Student: What is the target?

Tutor: It is a guanylate cyclase domain-containing protein from Methylomarinum sp. Ch1-1, possibly just one domain of it. The site combines a largely hydrophobic helix face, an exposed strand edge and nearby loops.

Student: Here is the target sequence: MTVTFEKRAVAFVDVLGFKALVNAADANNNRAPLAELITLLSEAIPSFDATVDKSVPVSQIPRHMYVSDCIILSAPITDPAYKHYNGLSIVVMRVIQLSHLLLRAGYLIRGGISVGKTRRRGQV

And here is the starting design, a 66-residue minibinder: SRSATYSYRDPNGRGRARIEIEIDSEESLREAIRGLKELKERVGDKQEREAVQAFIDELEKMLRRQ

The two are predicted to dock like this:
């Protein structure tokens, strides 16, 4: 019986102070800082995607989600006809781009990138 | 298969990004470096390109430690 694994690059970007923004918005009336951050991210991501060659399959473009006070990124590391782009490269580039953007906006960043194998795909 | 911690500073000098990296093989590391060099050339912002180059340099140090 042969088991096939899919390698993935997974990264997190921890924005220090993000929880305080969420708490301020939740306590009401001070939603502007959180809204500004979300707008900044939503406007930047398309330009980050534009640095990736259009021939790269959409499945290799990093997916992101917001969990607690972190941005989670993942992309498969596959070896199809696109040898110029490793999914790790694209995830690393996205982490650098997010970090640069957020540091310019006055945020402090911690992050991590790892490569691991997923035994099934099922979910992420 | 190696791991390392990479740190770099934003040119504004304030904080820094501290990133832990775990790569499963030398071949994956080489492929990652090649891809980053390709992606870097498509970045228009000079400071962003410099940040990417600094990261590439750190990955190449990892590779040479093999």
């Amino acid at each position: 019986m042969t088991v096939t694994f899919e390698k993935r690059a997974v990264a997190f970007v921890d924005v220090l102070g993000f929880k305080a923004l969420v708490n301020a918005a939740d306590a009401n009336n001070n939603r502007a800082p959180l809204a500004e951050l979300i707008t900044l991210l939503s406007e930047a991501i398309p330009s980050f995607d534009a640095t990736v060659d259009k021939s790269v399959p959409v499945s290799q473009i990093p997916r992101h989600m917001y969990v607690s006070d972190c941005i989670i990124l993942s992309a498969p590391i596959t070896d199809p006809a696109y040898k110029h782009y490793n999914g790790l490269s694209i995830v690393v580039m996205r982490v650098i781009q997010l970090s640069h953007l957020l540091l310019r906006a006055g945020y402090l960043i911690r992050g991590g990138i790892s490569v691991g194998k997923t035994r099934r795909r099922g979910q992420v | 298969s190696r791991s390392a911690t990479y740190s770099y500073r934003d040119p504004n000098g304030r904080g820094r990004a501290r990133i832990e990296i775990e790569i499963d093989s030398e071949e994956s590391l080489r492929e990652a470096i090649r891809g980053l060099k390709e992606l870097k050339e498509r970045v228009g912002d000079k400071q962003e390109r410099e940040a990417v180059q600094a990261f590439i340099d750190e990955l190449e140090k990892m590779l040479r430690r093999q």

How do they fit together?

Tutor: The binder's second strand pairs with the target's backbone from Gly111 to Val115. Its two helices cover the target helix carrying Val92, Met93 and Ile96, with polar contacts around the rim. All structures and effects here are computed, by comparing predicted interfaces, and none is measured. Each variant is judged against the best design so far.

Student: What does L36N do, in the binder's first helix?

Tutor: Predicted affinity is lower. Leu36 lies against the target's Val92 and Met93, whereas asparagine leaves both and touches Ser89. Binder Leu39 also loses some contacts. A polar amide probably suits this greasy patch poorly, and a few gains elsewhere do not compensate.

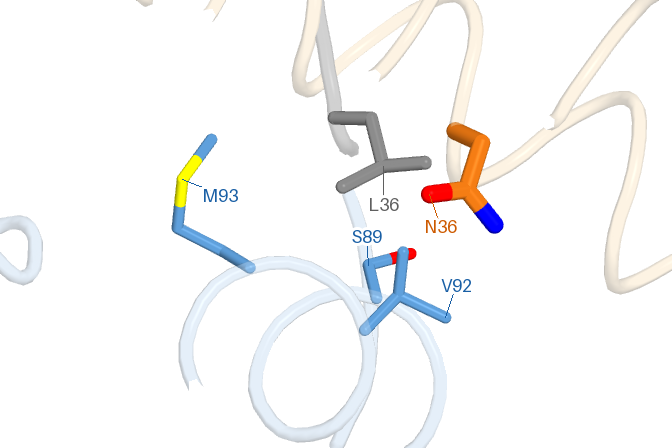
L36N beside target Ser89, Val92 and Met93, with the old side chain gray, the new one orange and the target's residues blue. Here and below, any dashes link polar atoms that lie close in one sampled model; only those that persist from model to model count as bonds in the text.

Student: And L39A, a turn along that helix?

Tutor: It is expected to be a much weaker binder. Leu39 reaches the target's Val52, Tyr85, Ser89, Ile90 and Met93. Alanine retains only Met93 and a backbone hydrogen bond to Tyr85, while binder Arg42 loses hold of target Thr51. The methyl group likely leaves a hollow where leucine bridged the loops and helix.

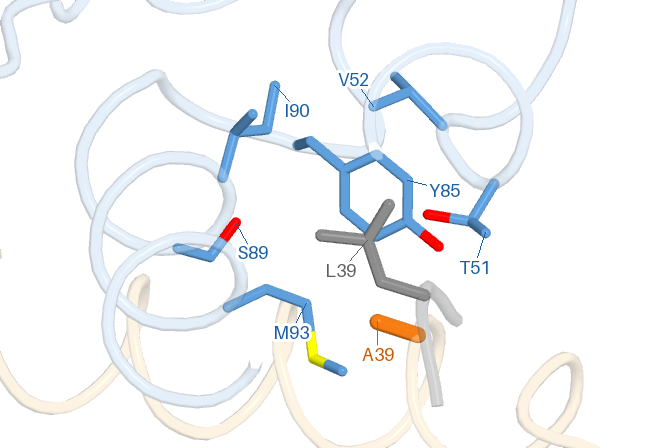
L39A with target Thr51, Val52, Tyr85, Ser89, Ile90 and Met93.

Student: What about reversing a charge with E31K?

Tutor: The calculation disfavors it. Glu31 hydrogen-bonds to target Asn86, but with lysine there is only a backbone bond to Ser89. Binder Ser28 also loses its bond to target Lys7. Those losses, or the new positive charge, may be responsible.

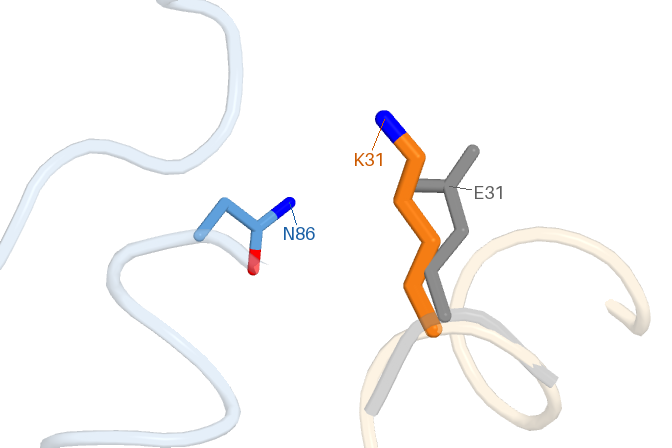
E31K with target Asn86.

Student: How does D24E fare, in the loop after the second strand?

Tutor: Predicted affinity is about the same. Asp24 forms a salt bridge with target Lys7 and touches Val115. The longer glutamate keeps only the Val115 contact, and binder Ser28 lets go of Lys7 too, so these polar links seem dispensable. The starting design remains the best so far.

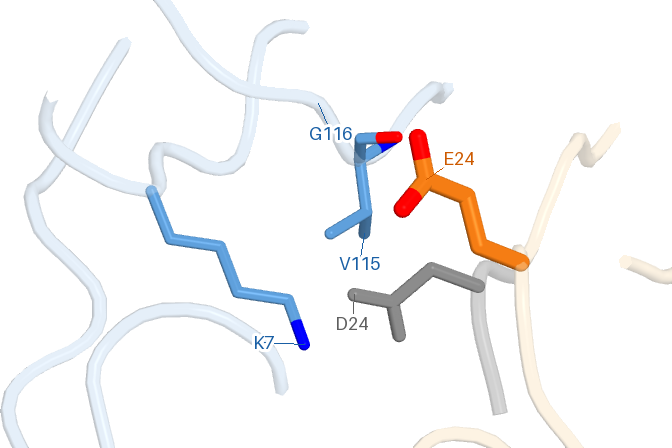
D24E with target Lys7, Val115 and Gly116.

Student: What happens with Q47T, in the second helix?

Tutor: This change is favored by the calculation. Gln47 only grazes target His100, while threonine hydrogen-bonds to it. A bond also appears between binder Glu38 and target His84. The shorter, less flexible side chain may present its hydroxyl well to the histidine. This becomes the best design so far, and Thr47 is carried forward.

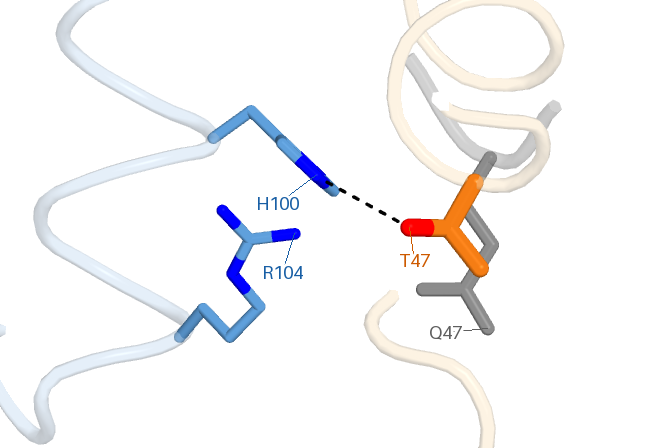
Q47T with target His100 and Arg104.

Student: And F55L, further along that helix?

Tutor: Predicted affinity is far lower. Phe55 spans the target's Val92 and Ile96, but leucine reaches only Val92. Contacts shift elsewhere too, including the loss of a backbone bond between binder Arg18 and target Ile109. The large ring may both cover the target and brace the binder's own fold.

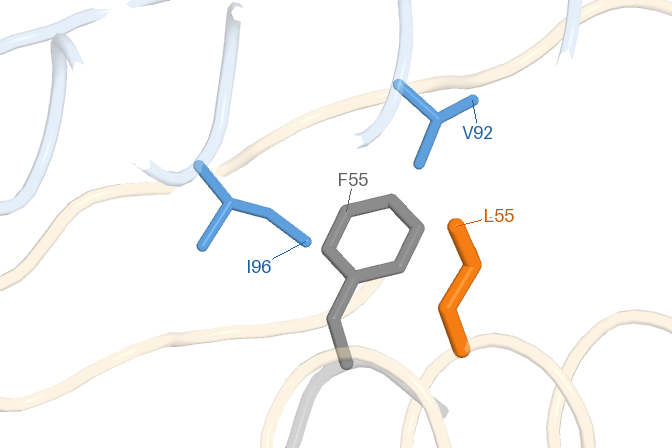
F55L with target Val92 and Ile96.

Student: What does A32S do, back in the first helix?

Tutor: It is strongly disfavored by the calculation. Ala32 rests against target Leu88, and with serine the prediction finds no reliable placement for the binder, so there are no new contacts to interpret. A hydroxyl may be costly to bury beside that leucine.

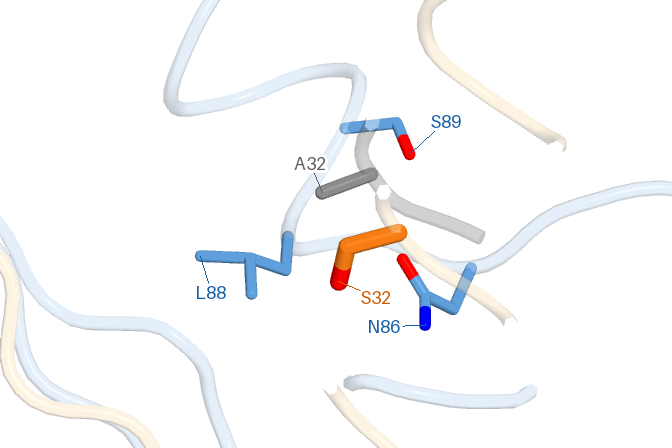
A32S with target Asn86, Leu88 and Ser89.

Student: How about Y8L, in the first strand?

Tutor: The calculation finds little difference. Tyrosine and leucine both touch target Leu103, suggesting that this contact needs neither the ring nor its hydroxyl. Tyr8 stays.

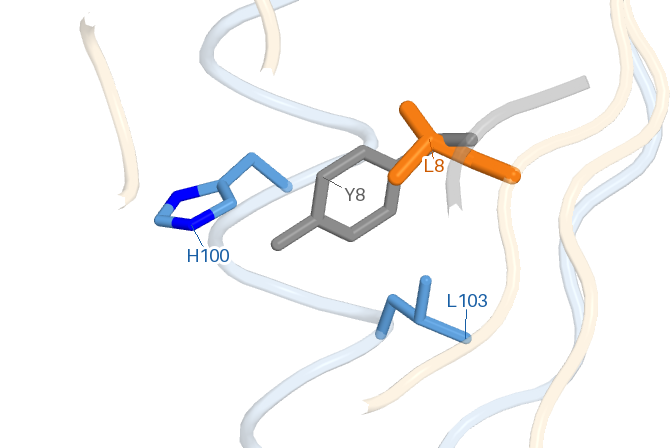
Y8L with target His100 and Leu103.

Student: What if position 55 grows, with F55W?

Tutor: It is expected to bind about as well. Tryptophan preserves phenylalanine's contacts with target Val92 and Ile96 and adds Ile113. Both aromatics cover Ile96, which leucine missed, but extra reach brings no evident benefit. Phe55 stays.

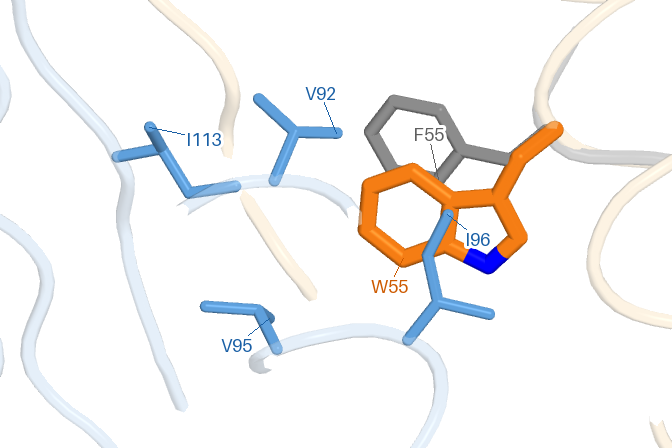
F55W with target Val92, Val95, Ile96 and Ile113.

Student: And E38K, in the first helix?

Tutor: Predicted affinity hardly moves. Lysine gives up glutamate's hydrogen bond to target His84 but still lies along His84 and Tyr85. Either charge seems acceptable, so the change is not kept.

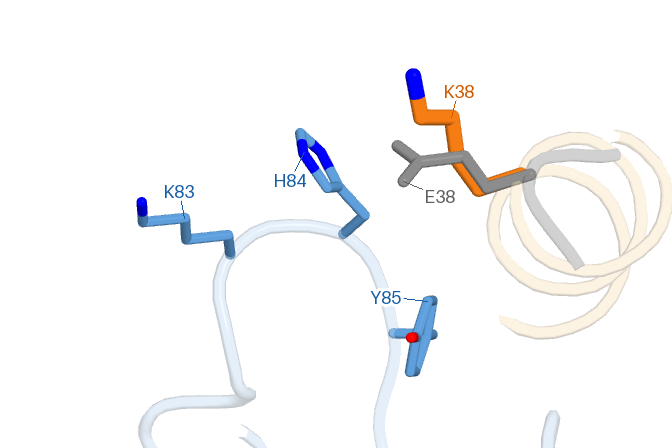
E38K with target Lys83, His84 and Tyr85.

Student: What comes of A32L?

Tutor: It is expected to be a stronger binder. Where alanine touches target Leu88, leucine also reaches Ser89 and Val92, probably filling spare room on the helix face. Binder Tyr6 gains contacts with target Ile96 and His100, and binder Ile21 with Val92. The gain comes despite lost polar links to target Gln97, His100 and Arg104, including the bond from Thr47. The best design so far now carries Q47T and A32L.

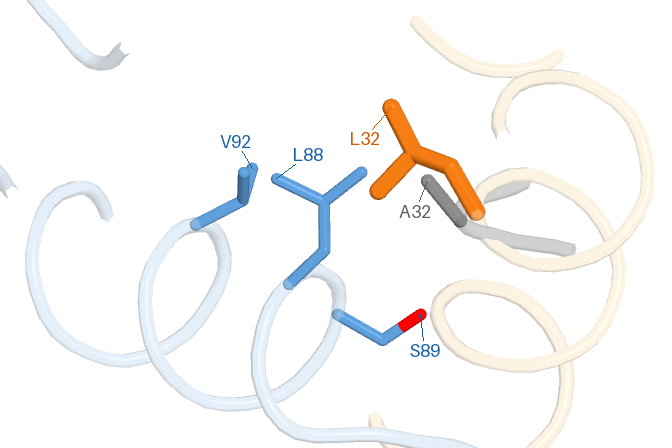
A32L with target Leu88, Ser89 and Val92.

Student: What about E31M, next door?

Tutor: The calculation is roughly neutral. In this background, Glu31 contributes only a backbone bond to target Ser89. Methionine keeps it and adds contact with Tyr85 and Asn86, while binder Leu36 slips off target Val92. An acid is apparently unnecessary here, though lysine was disfavored in the starting design. Glu31 stays.

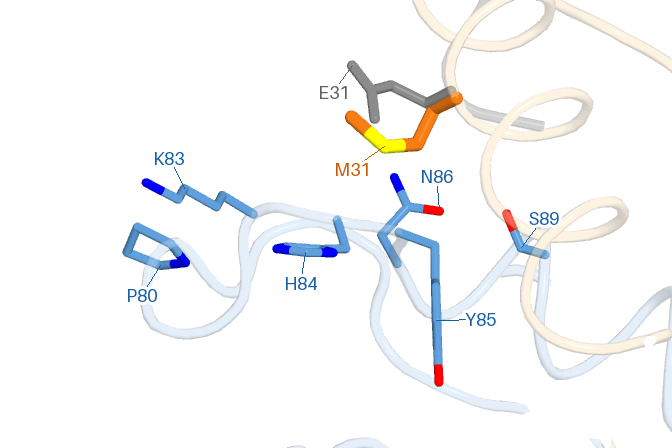
E31M with target Tyr85, Asn86 and Ser89.

Student: And E22L, in the second strand?

Tutor: Predicted affinity is essentially unchanged. Both residues pair with the backbone of target Ile113 and touch Ser114. Strand pairing uses main-chain atoms, which probably explains the tolerance. The change is set aside.

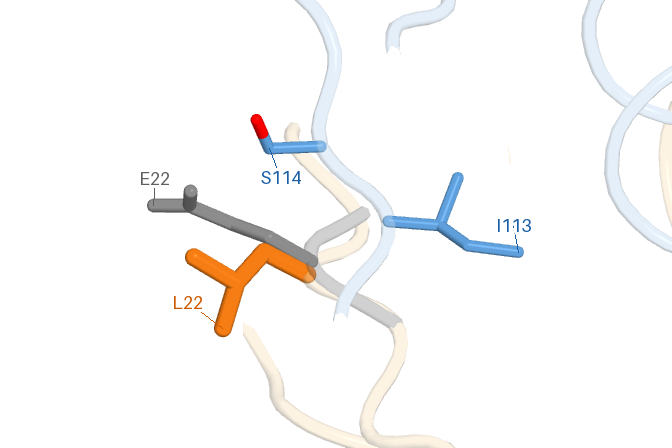
E22L with target Ile113 and Ser114.

Student: How does E48L fare, in the second helix?

Tutor: It is neither favored nor disfavored by the calculation. Leucine sits against target Gln97 and His100 just as glutamate does, and binder Asp45 regains a salt bridge with target Arg104. These polar neighbors seem to offer little reward for hydrophobicity, and Glu48 stays.

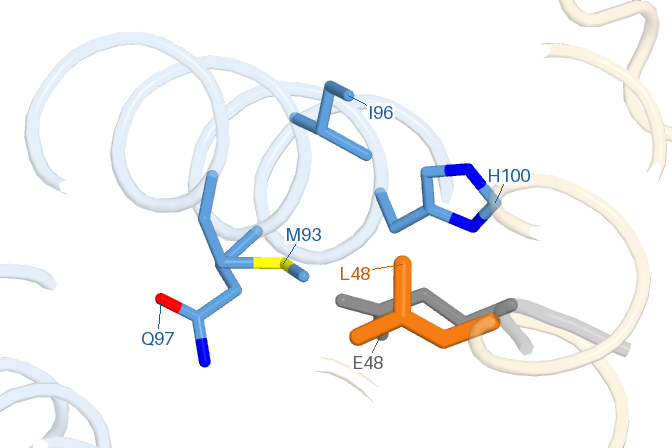
E48L with target Met93, Ile96, Gln97 and His100.

Student: What does L32N do?

Tutor: Predicted affinity drops sharply. Asparagine still touches target Leu88 and hydrogen-bonds to Ser89, but loses Val92. Binder Glu31 also loses its backbone bond to Ser89. Although similar to leucine in size, the amide probably cannot repay the cost of leaving water for this hydrophobic surface. Leu32 stays.

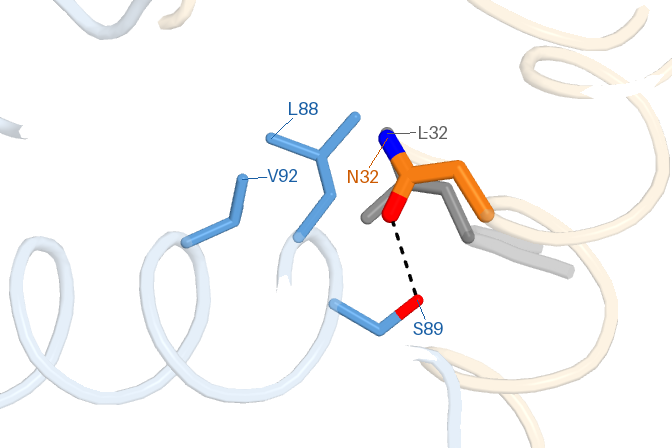
L32N with target Leu88, Ser89 and Val92.

Student: And E38R?

Tutor: It is expected to bind about equally well. Glu38 now touches just target Tyr85. Arginine adds a salt bridge with Asp53, a hydrogen bond to Tyr82 and contact with His84. Water may compete for such rim interactions, leaving little net benefit, and the change is not kept.

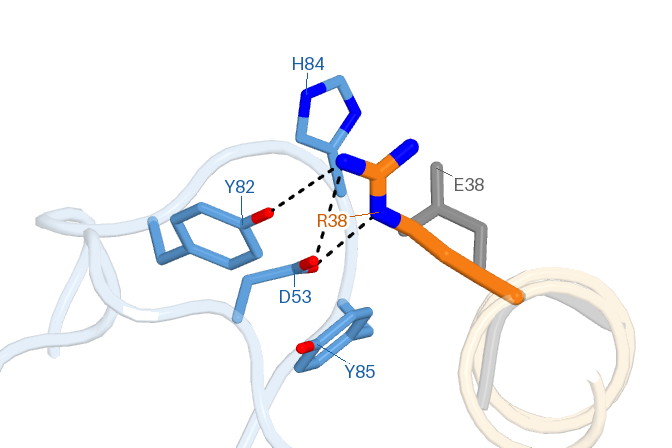
E38R with target Asp53, Tyr82, His84 and Tyr85.

Student: What about R34E, also in the first helix?

Tutor: The calculation shows no clear preference. Both side chains merely brush target His84, so their charge probably matters little, although binder Glu31 loses its backbone bond to target Ser89. Arg34 stays.

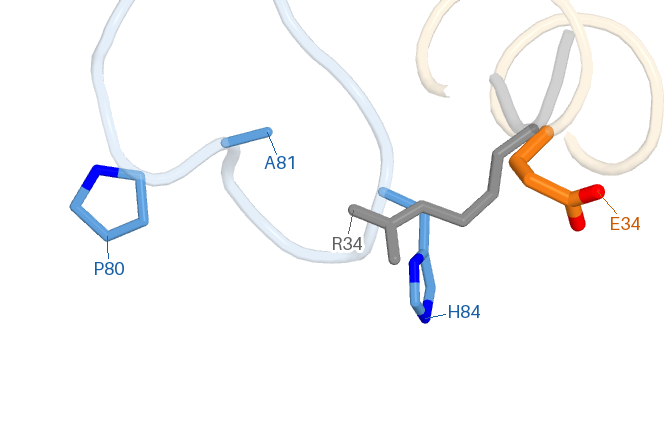
R34E with target Pro80, Ala81 and His84.

Student: What happens with L32F?

Tutor: It is expected to be a far weaker binder. Phenylalanine keeps leucine's contacts with target Leu88, Ser89 and Val92 and adds a backbone bond to Ser89. However, binder Arg18 loses its backbone pairing with target Ile109 and Gly111, and binder Ile19 leaves Gly111. The rigid ring may be too bulky, shifting the binder enough to loosen the strand pairing.

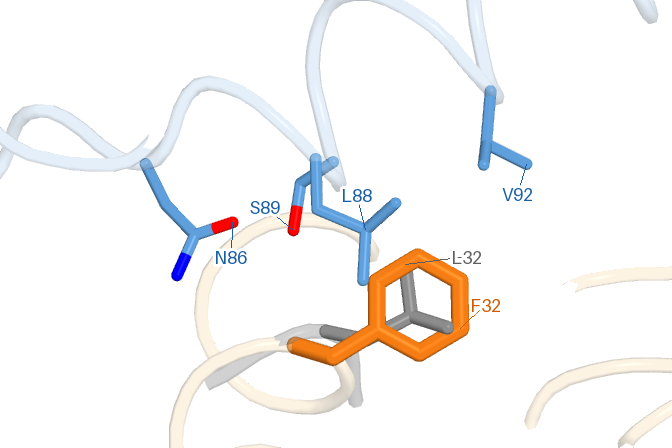
L32F with target Asn86, Leu88, Ser89 and Val92.

Student: Which design is best overall?

Tutor: The one with Q47T and A32L. Its predicted affinity is far higher than the starting design's, and its interface is modelled with confidence.

Its sequence is: SRSATYSYRDPNGRGRARIEIEIDSEESLRELIRGLKELKERVGDKTEREAVQAFIDELEKMLRRQ

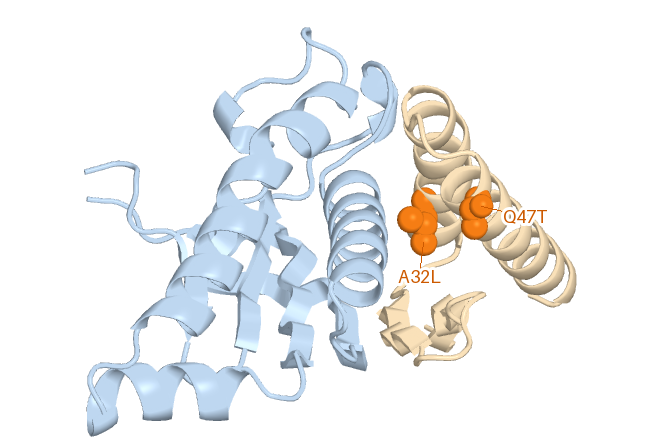
The whole final complex, with the target pale blue, the binder pale orange and the side chains that differ from the start as orange spheres.

Student: So what does this target want from a binder?

Tutor: The predictions favor an intact strand pairing beside a closely fitted hydrophobic patch. Binder Arg18, Glu20 and Glu22 pair through their backbones with target Ile109, Gly111 and Ile113, while binder Ile19 and Ile21 cover neighboring nonpolar side chains.

On the binder's first helix, they favor leucine at 32 against target Leu88 and Val92, at 36 against Val92 and Met93, and at 39 between Val52, Tyr85 and Met93. Position 55 does best with a large aromatic, although Phe55 is not among the final design's direct contacts and may serve partly as support. Threonine is preferred to glutamine at 47, but its bond to target His100 does not persist, so the reason is uncertain.

Binder positions 8, 22, 24, 34, 38 and 48 tolerate the changes tried, with no clear predicted gain from added salt bridges or hydrophobicity. The calculation argues against polar side chains at 32 or 36, smaller ones at 39 or 55, lysine at 31, and phenylalanine at 32, where extra bulk appears to cost strand pairing.